Q: The target is an argininosuccinate lyase from Rhodobacterales, possibly just one domain of it: MKIELSALAALLAIAASGPAIAQERWVYVHNQGDLAIYTVQISHIDTPWPGPDLLGPTTIIQPGSYAFVEPRNHQDYCRFDVVIGYENGQDVTLWDLNLCELADIYVSESGATQVSY

The starting design is a 71-residue minibinder: QSDFRIFQEIMNELQRDVKIEGEDGPGARKYRAAVEWIRENGYDYDELYDLADEDVPGFDLDAFQAAVAAA

This is the structural model for those sequences.
Amino acid sequence: MKIELSALAALLAIAASGPAIAQERWVYVHNQGDLAIYTVQISHIDTPWPGPDLLGPTTIIQPGSYAFVEPRNHQDYCRFDVVIGYENGQDVTLWDLNLCELADIYVSESGATQVSY
Amino acid sequence: QSDFRIFQEIMNELQRDVKIEGEDGPGARKYRAAVEWIRENGYDYDELYDLADEDVPGFDLDAFQAAVAAA
Repeated sequence: MKIELSALAALLAIAASGPAIAQERWVYVHNQGDLAIYTVQISHIDTPWPGPDLLGPTTIIQPGSYAFVEPRNHQDYCRFDVVIGYENGQDVTLWDLNLCELADIYVSESGATQVSY
Repeated sequence: QSDFRIFQEIMNELQRDVKIEGEDGPGARKYRAAVEWIRENGYDYDELYDLADEDVPGFDLDAFQAAVAAA
């Protein structure tokens, strides 16, 4: 006749193995200052330079706004430095942030910084 | 300074120039030329931009810079 119950049990086993992507390093960068953010660079703490501008050619973070960014080459790393570049050429560096755990960076050109999880 | 760091610095500067000058400015023209050169030479733009290694066999930084300057 049929073994309909057995097929249903097999489907449940497959679903249990799917969503283990707790390694995302996407972070919200919130602009709490008065200057627009033009560039965001994220690099491993062991890398001697800040890396590519992750905002690309068309994204600017206006005062009071935010953007999602993700570090490149982030396989198995959690500790990063972040360089925030402003419209006037000023930079703010945020050292040794754990991007595996934090979700938000709030920053102003004065260097004032807050993070949340 | 490695060729690859110089490449990244040029691309970051062009991206910033697009933001300052707009899509019709000289920075945007040079940025588009840079991206086109990368594609025409068989590179993957995202892969090149992500390299942390200072040694990319066969990458011709001088030719890249000439293409950008000519745009």

Where do they meet?

A: Mostly on target loops, especially from W49 to I60. The binder's first helix runs past target W49, P52, D53 and P57 and on to Y38. Its second helix touches P57, and its third reaches P52 and R72. All structures and outcomes here are predictions, with no measured affinity behind them.

Q: What happens with N12L and D46Q in the binder?

A: The variant ranks worse than the start. Binder N12 hydrogen-bonds to the backbone of target G51 and D53, whereas leucine can only rest against Q41 and D53. Binder Q15 also loses its bonds to D53, and binder R5 leaves W49. Position 46 grazes target R72 either way. The lost polar contacts are a plausible cause, though the edits are not separated.

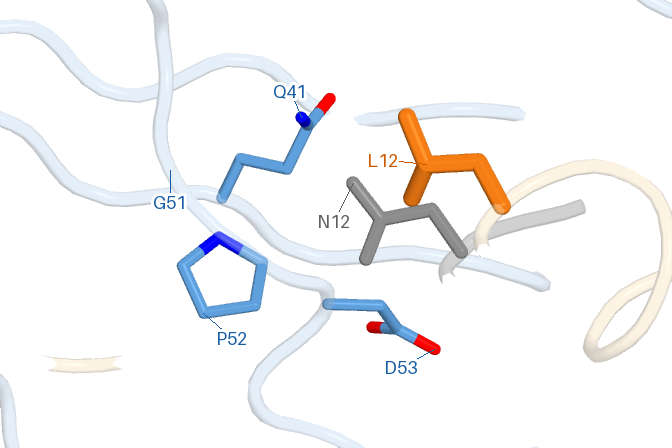
N12L beside target Q41, G51, P52 and D53, with the old side chain gray, the new one orange and target residues blue. Throughout, dashed lines are the polar contacts of just the one model drawn; the discussion ignores those that don't recur across predictions.

Q: And Y49F, in the third helix?

A: Computed binding is about level. Phenylalanine keeps the contact with target P52 but lacks the hydroxyl that bonds to the backbone of target D53, so that bond seems dispensable.

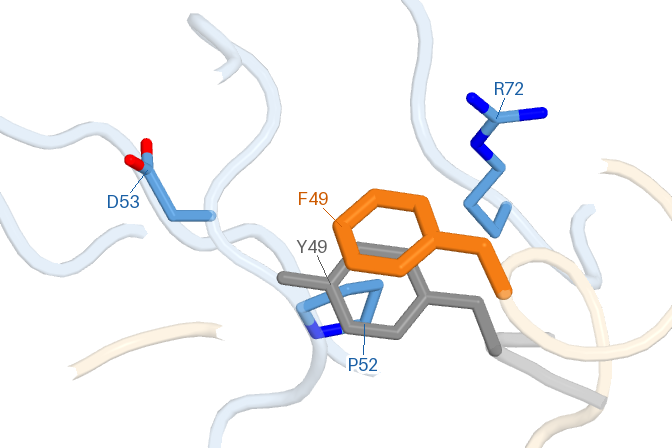
Y49F with target P52, D53 and R72.

Q: What does Q15Y do in the first helix?

A: It sends computed binding sharply down, and the binder has no reliable placement. Its glutamine bonds to the side chain and backbone of target D53 while lying against G56 and P57. A bulky ring probably cannot fit so close to this loop.

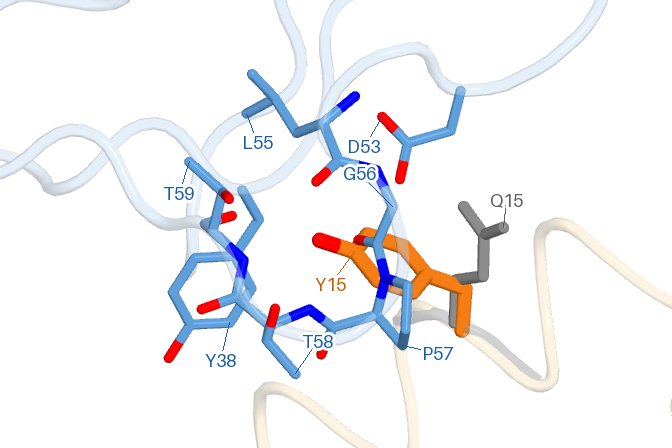
Q15Y laid onto the earlier design's pose, near target D53, G56 and P57.

Q: How about K19N with Y49K?

A: That pair ranks far worse, with no dependable pose. Binder K19 normally lies along target Y38, P57 and I60, bonds to the backbone of Y38, G56 and T59, and forms a salt bridge with D53. Asparagine is shorter and uncharged, while the other edit replaces the ring against target P52 with a charged chain. Either could be responsible.

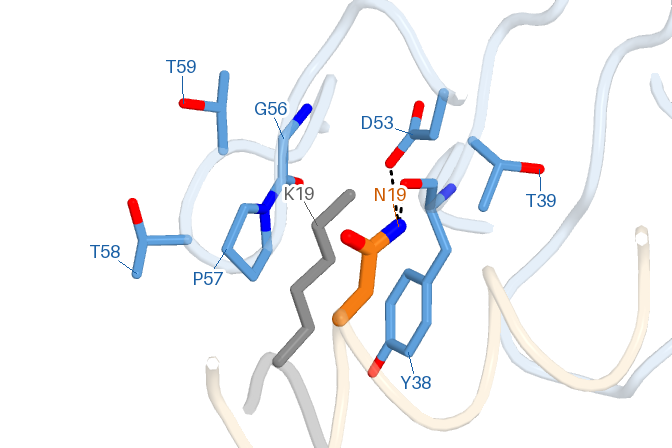
K19N among target Y38, D53, G56 and T59.

Q: And K19V alone?

A: Computed binding again drops steeply, and the pose is uncertain. This isolates the binder's lysine. Valine is hydrophobic but has neither the reach nor the charged tip, which likely ties target D53 and the nearby backbone carbonyls to the binder.

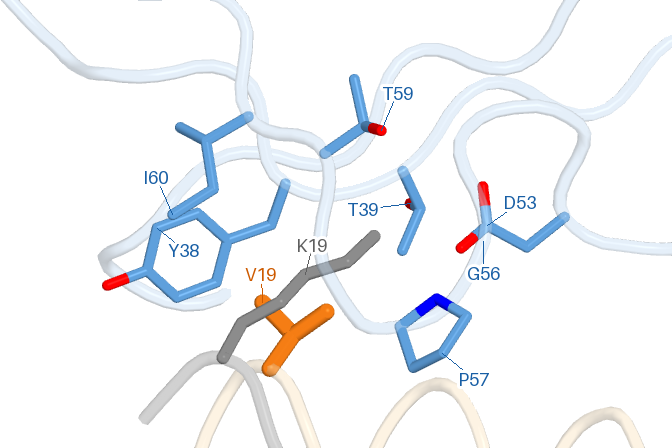
K19V among target Y38, D53, G56 and I60.

Q: What comes of Y31V, in the second helix?

A: The variant ranks far worse. Valine still touches target P57, but binder Q15 and Y49 lose their bonds to the backbone of target D53, and binder I20 leaves Y38. The large ring may brace the binder's helices as well as cover the proline.

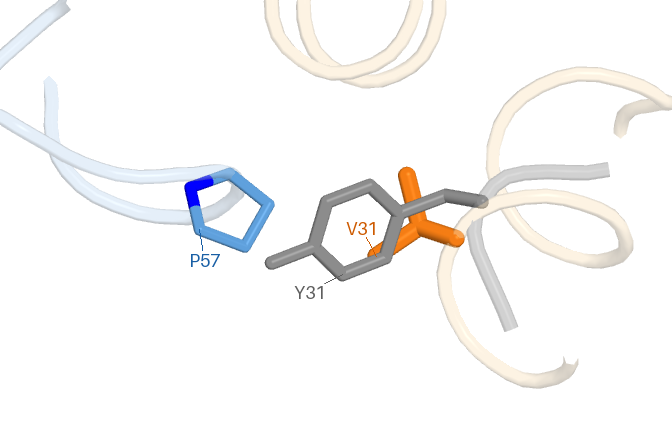
Y31V beside target P57.

Q: How do D46E and Y49L fare together?

A: Computed binding goes up, making this the running best. Binder D46 only brushes target R72, but E46 forms a salt bridge with it and adds a hydrogen bond through its own backbone. Binder L49 gives up the tyrosine's bond to D53, keeps P52 and also touches R72. A longer acid and a nonpolar neighbor plausibly suit arginine's charged tip and aliphatic stem, though neither edit can be credited alone.

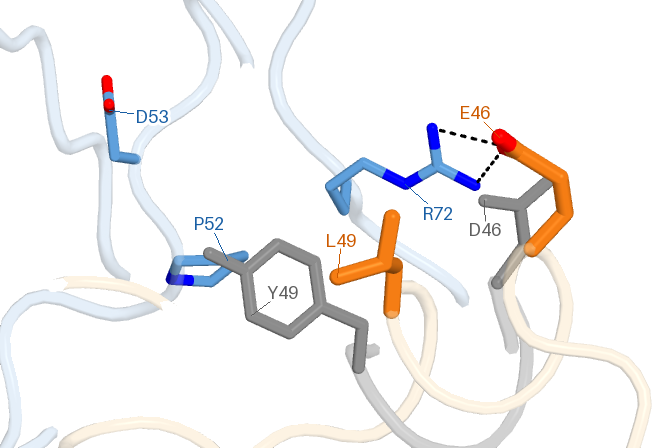
Y49L and D46E with target P52, D53 and R72.

Q: What about R5Q, early in the first helix?

A: It ranks about the same as the running best and is not kept. Glutamine lies against target W49 as arginine does, so the positive charge appears unnecessary.

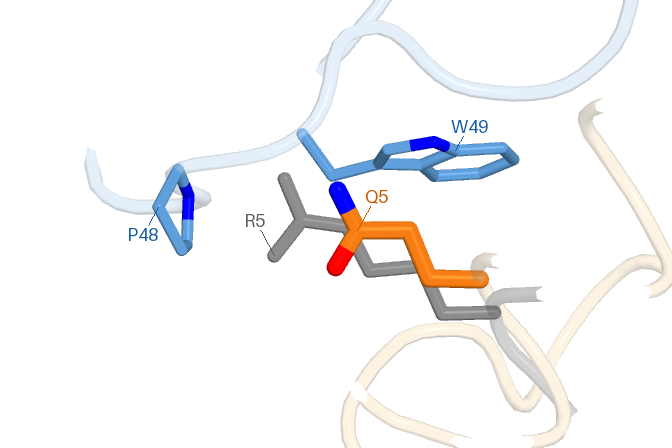
R5Q near target P48 and W49.

Q: And R5V with Y31S?

A: Computed binding falls a long way, leaving no trustworthy pose. The original binder residues touch target W49 and P57, respectively, and both replacements are smaller. Given Y31V, losing the tyrosine could be enough, so this says little about valine at position 5.

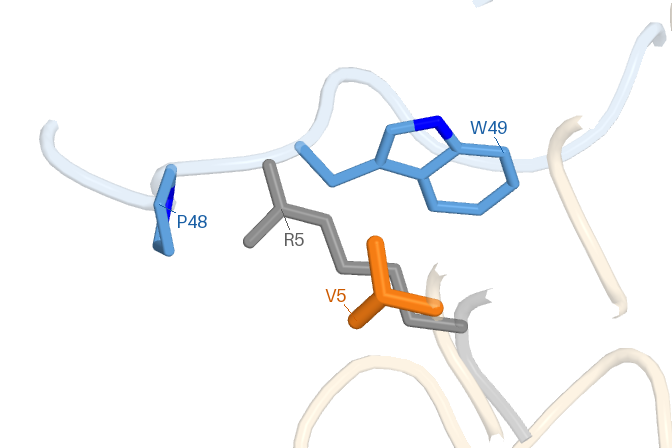
R5V near target P48 and W49.

Q: What does reversing a charge with E9R do?

A: The ranking hardly moves, and the running best stands. Either side chain rests on target W49, suggesting that the charge matters little there. Elsewhere, the backbone of binder D50 gains a bond to target N73, without evident benefit.

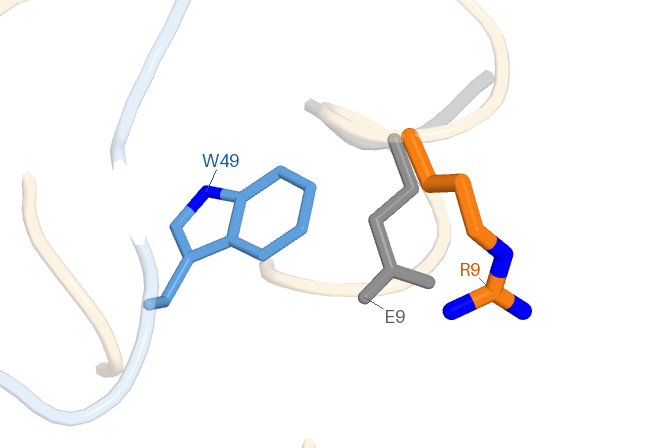
E9R beside target W49.

Q: And the charge reversals K19E and E46K?

A: Together they rank far worse, and the complex cannot be modelled with confidence. Binder K19 pairs with target D53, and binder E46 with target R72. In the earlier pose, each edit would put like charges together, although their separate costs are unknown.

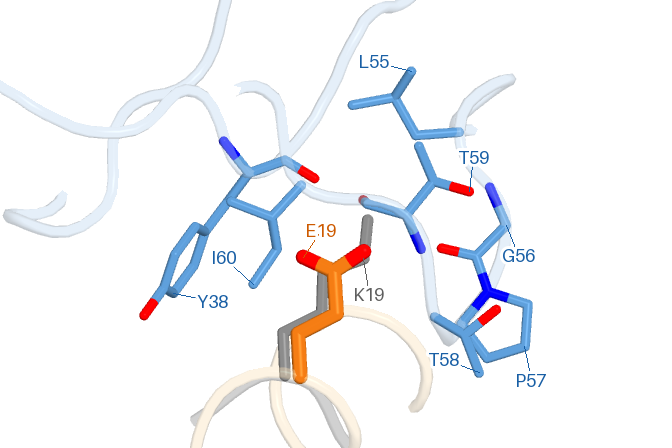
K19E laid onto the earlier design's pose, near target Y38, G56, T59 and I60.

Q: What if R5Q is combined with Q8H?

A: This variant ranks better and becomes the running best. Binder Q5 stays against target W49. Binder H8 loses the glutamine's hydrogen bond to W49 but keeps touching it, and binder A52 gains contact with target P52. Since R5Q alone is neutral, the histidine seems to make the difference, at least alongside Q5. Its flat ring may suit the tryptophan.

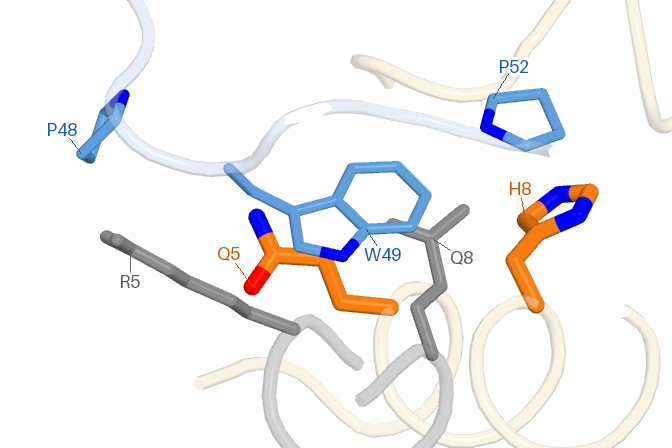
Q8H and R5Q with target P48, W49 and P52.

Q: How does Q1F do, at the binder's N-terminus?

A: Down goes computed binding. Glutamine scarcely reaches target W49, while phenylalanine settles against it. The contacts do not explain the loss, but they show that more contact with the tryptophan need not help.

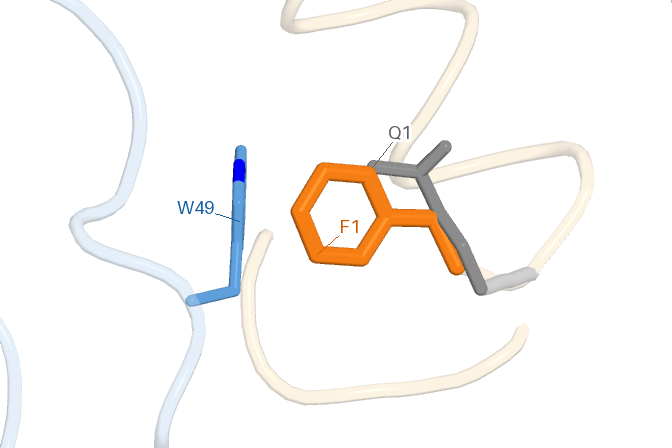
Q1F beside target W49.

Q: What about Q15S with the binder's own D53L?

A: The pair ranks worse. Binder S15 still bonds to target D53 and touches P57, but its bond to the target backbone moves from D53 to G56. Binder residue 53, in a loop, goes from skimming target T47, W49 and N73 to leaning on T47. Serine may be too short to replace glutamine fully, though the leucine could also contribute.

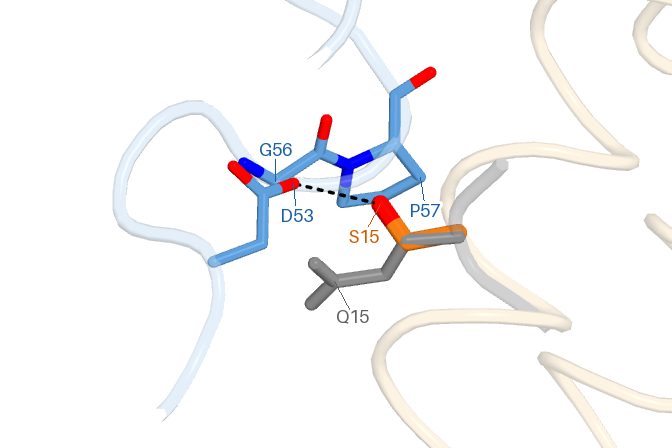
Q15S with target D53, G56 and P57.

Q: And K19L with L49P?

A: Computed binding goes down heavily. Binder L19 touches target Y38, P57, T58 and I60 but has none of lysine's polar bonds. Binder P49 loses steady contact with P52 and R72, and proline may distort its helix. The binder's I20 and A52 contacts and E46 salt bridge vanish too. New backbone bonds from binder Y45 and L48 to target R72, and binder H8 touching P52, do not compensate. Either edit could drive the loss.

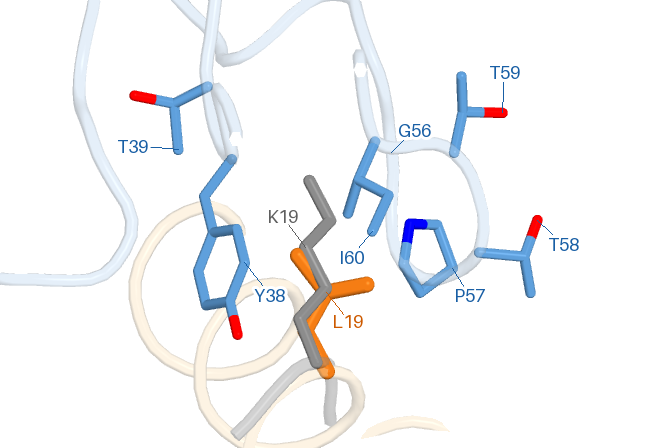
K19L among target Y38, P57, T58 and I60.

Q: What do D53E and E54F do in the binder's loop?

A: They leave the ranking essentially unchanged and are not carried forward. Binder E53 trades faint contacts for a hydrogen bond and packing with target H44. Binder F54 loses the glutamate's bond to target Q75 and finds no lasting partner. The effects may cancel, or both may be small.

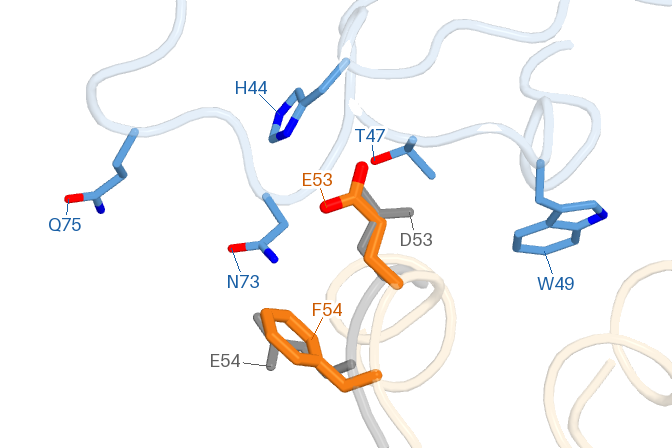
D53E and E54F near target H44, T47, W49, N73 and Q75.

Q: And F4M, in the first helix?

A: It ranks better and takes over as the running best. Neither side chain has steady contact with the target, but binder H8 now reaches target P52. The effect is presumably indirect, perhaps through how the helix sits.

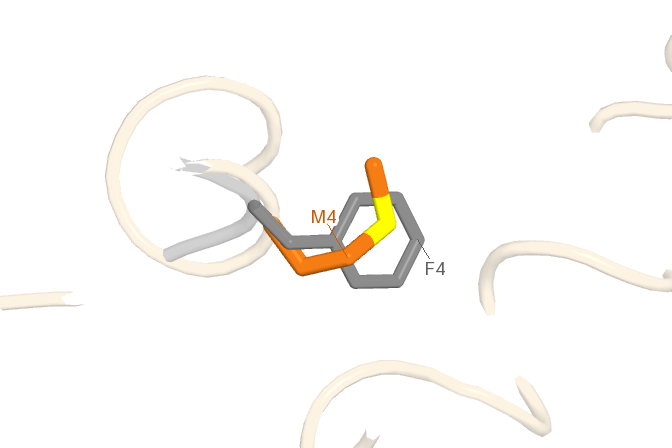
F4M, with no target residue close enough to be drawn.

Q: Which design is best overall?

A: The one carrying F4M, R5Q, Q8H, D46E and Y49L. It ranks far better than the start, and its interface is predicted with confidence: QSDMQIFHEIMNELQRDVKIEGEDGPGARKYRAAVEWIRENGYDYEELLDLADEDVPGFDLDAFQAAVAAA

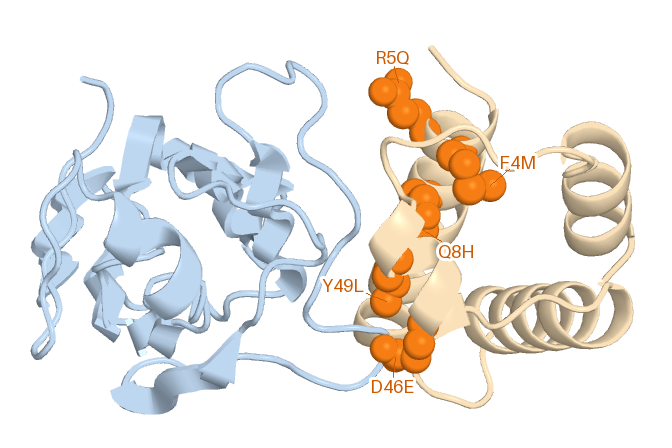
The whole final complex, with the target pale blue, the binder pale orange and side chains that differ from the start as orange spheres.

Q: What does this target want from a binder?

A: The predictions favor polar side chains that meet the exposed backbone around target D53. Binder K19 supplies a long chain and a positive tip, and every variant replacing it ranks far worse. Glutamine is favored at binder position 15 and, less certainly, asparagine at 12. Binder Y31 covers target P57, where a large ring seems needed. Binder R16, V18 and I20 also contact the target, but their preferences are untested.

Around target R72 and P52, the predictions favor binder E46 paired with nonpolar L49, with binder D50 supplying another salt bridge. Near target W49, they favor binder H8 alongside Q5, tolerate charge changes at binder positions 5 and 9, and prefer methionine to phenylalanine at 4, off the interface.

They argue against shrinking binder Y31, putting a bulky ring at 15 or phenylalanine at 1, and trading the polar bonds of K19 for hydrophobic contact. On evidence from paired edits only, they also discourage proline at binder position 49 and like charges facing target D53 and R72.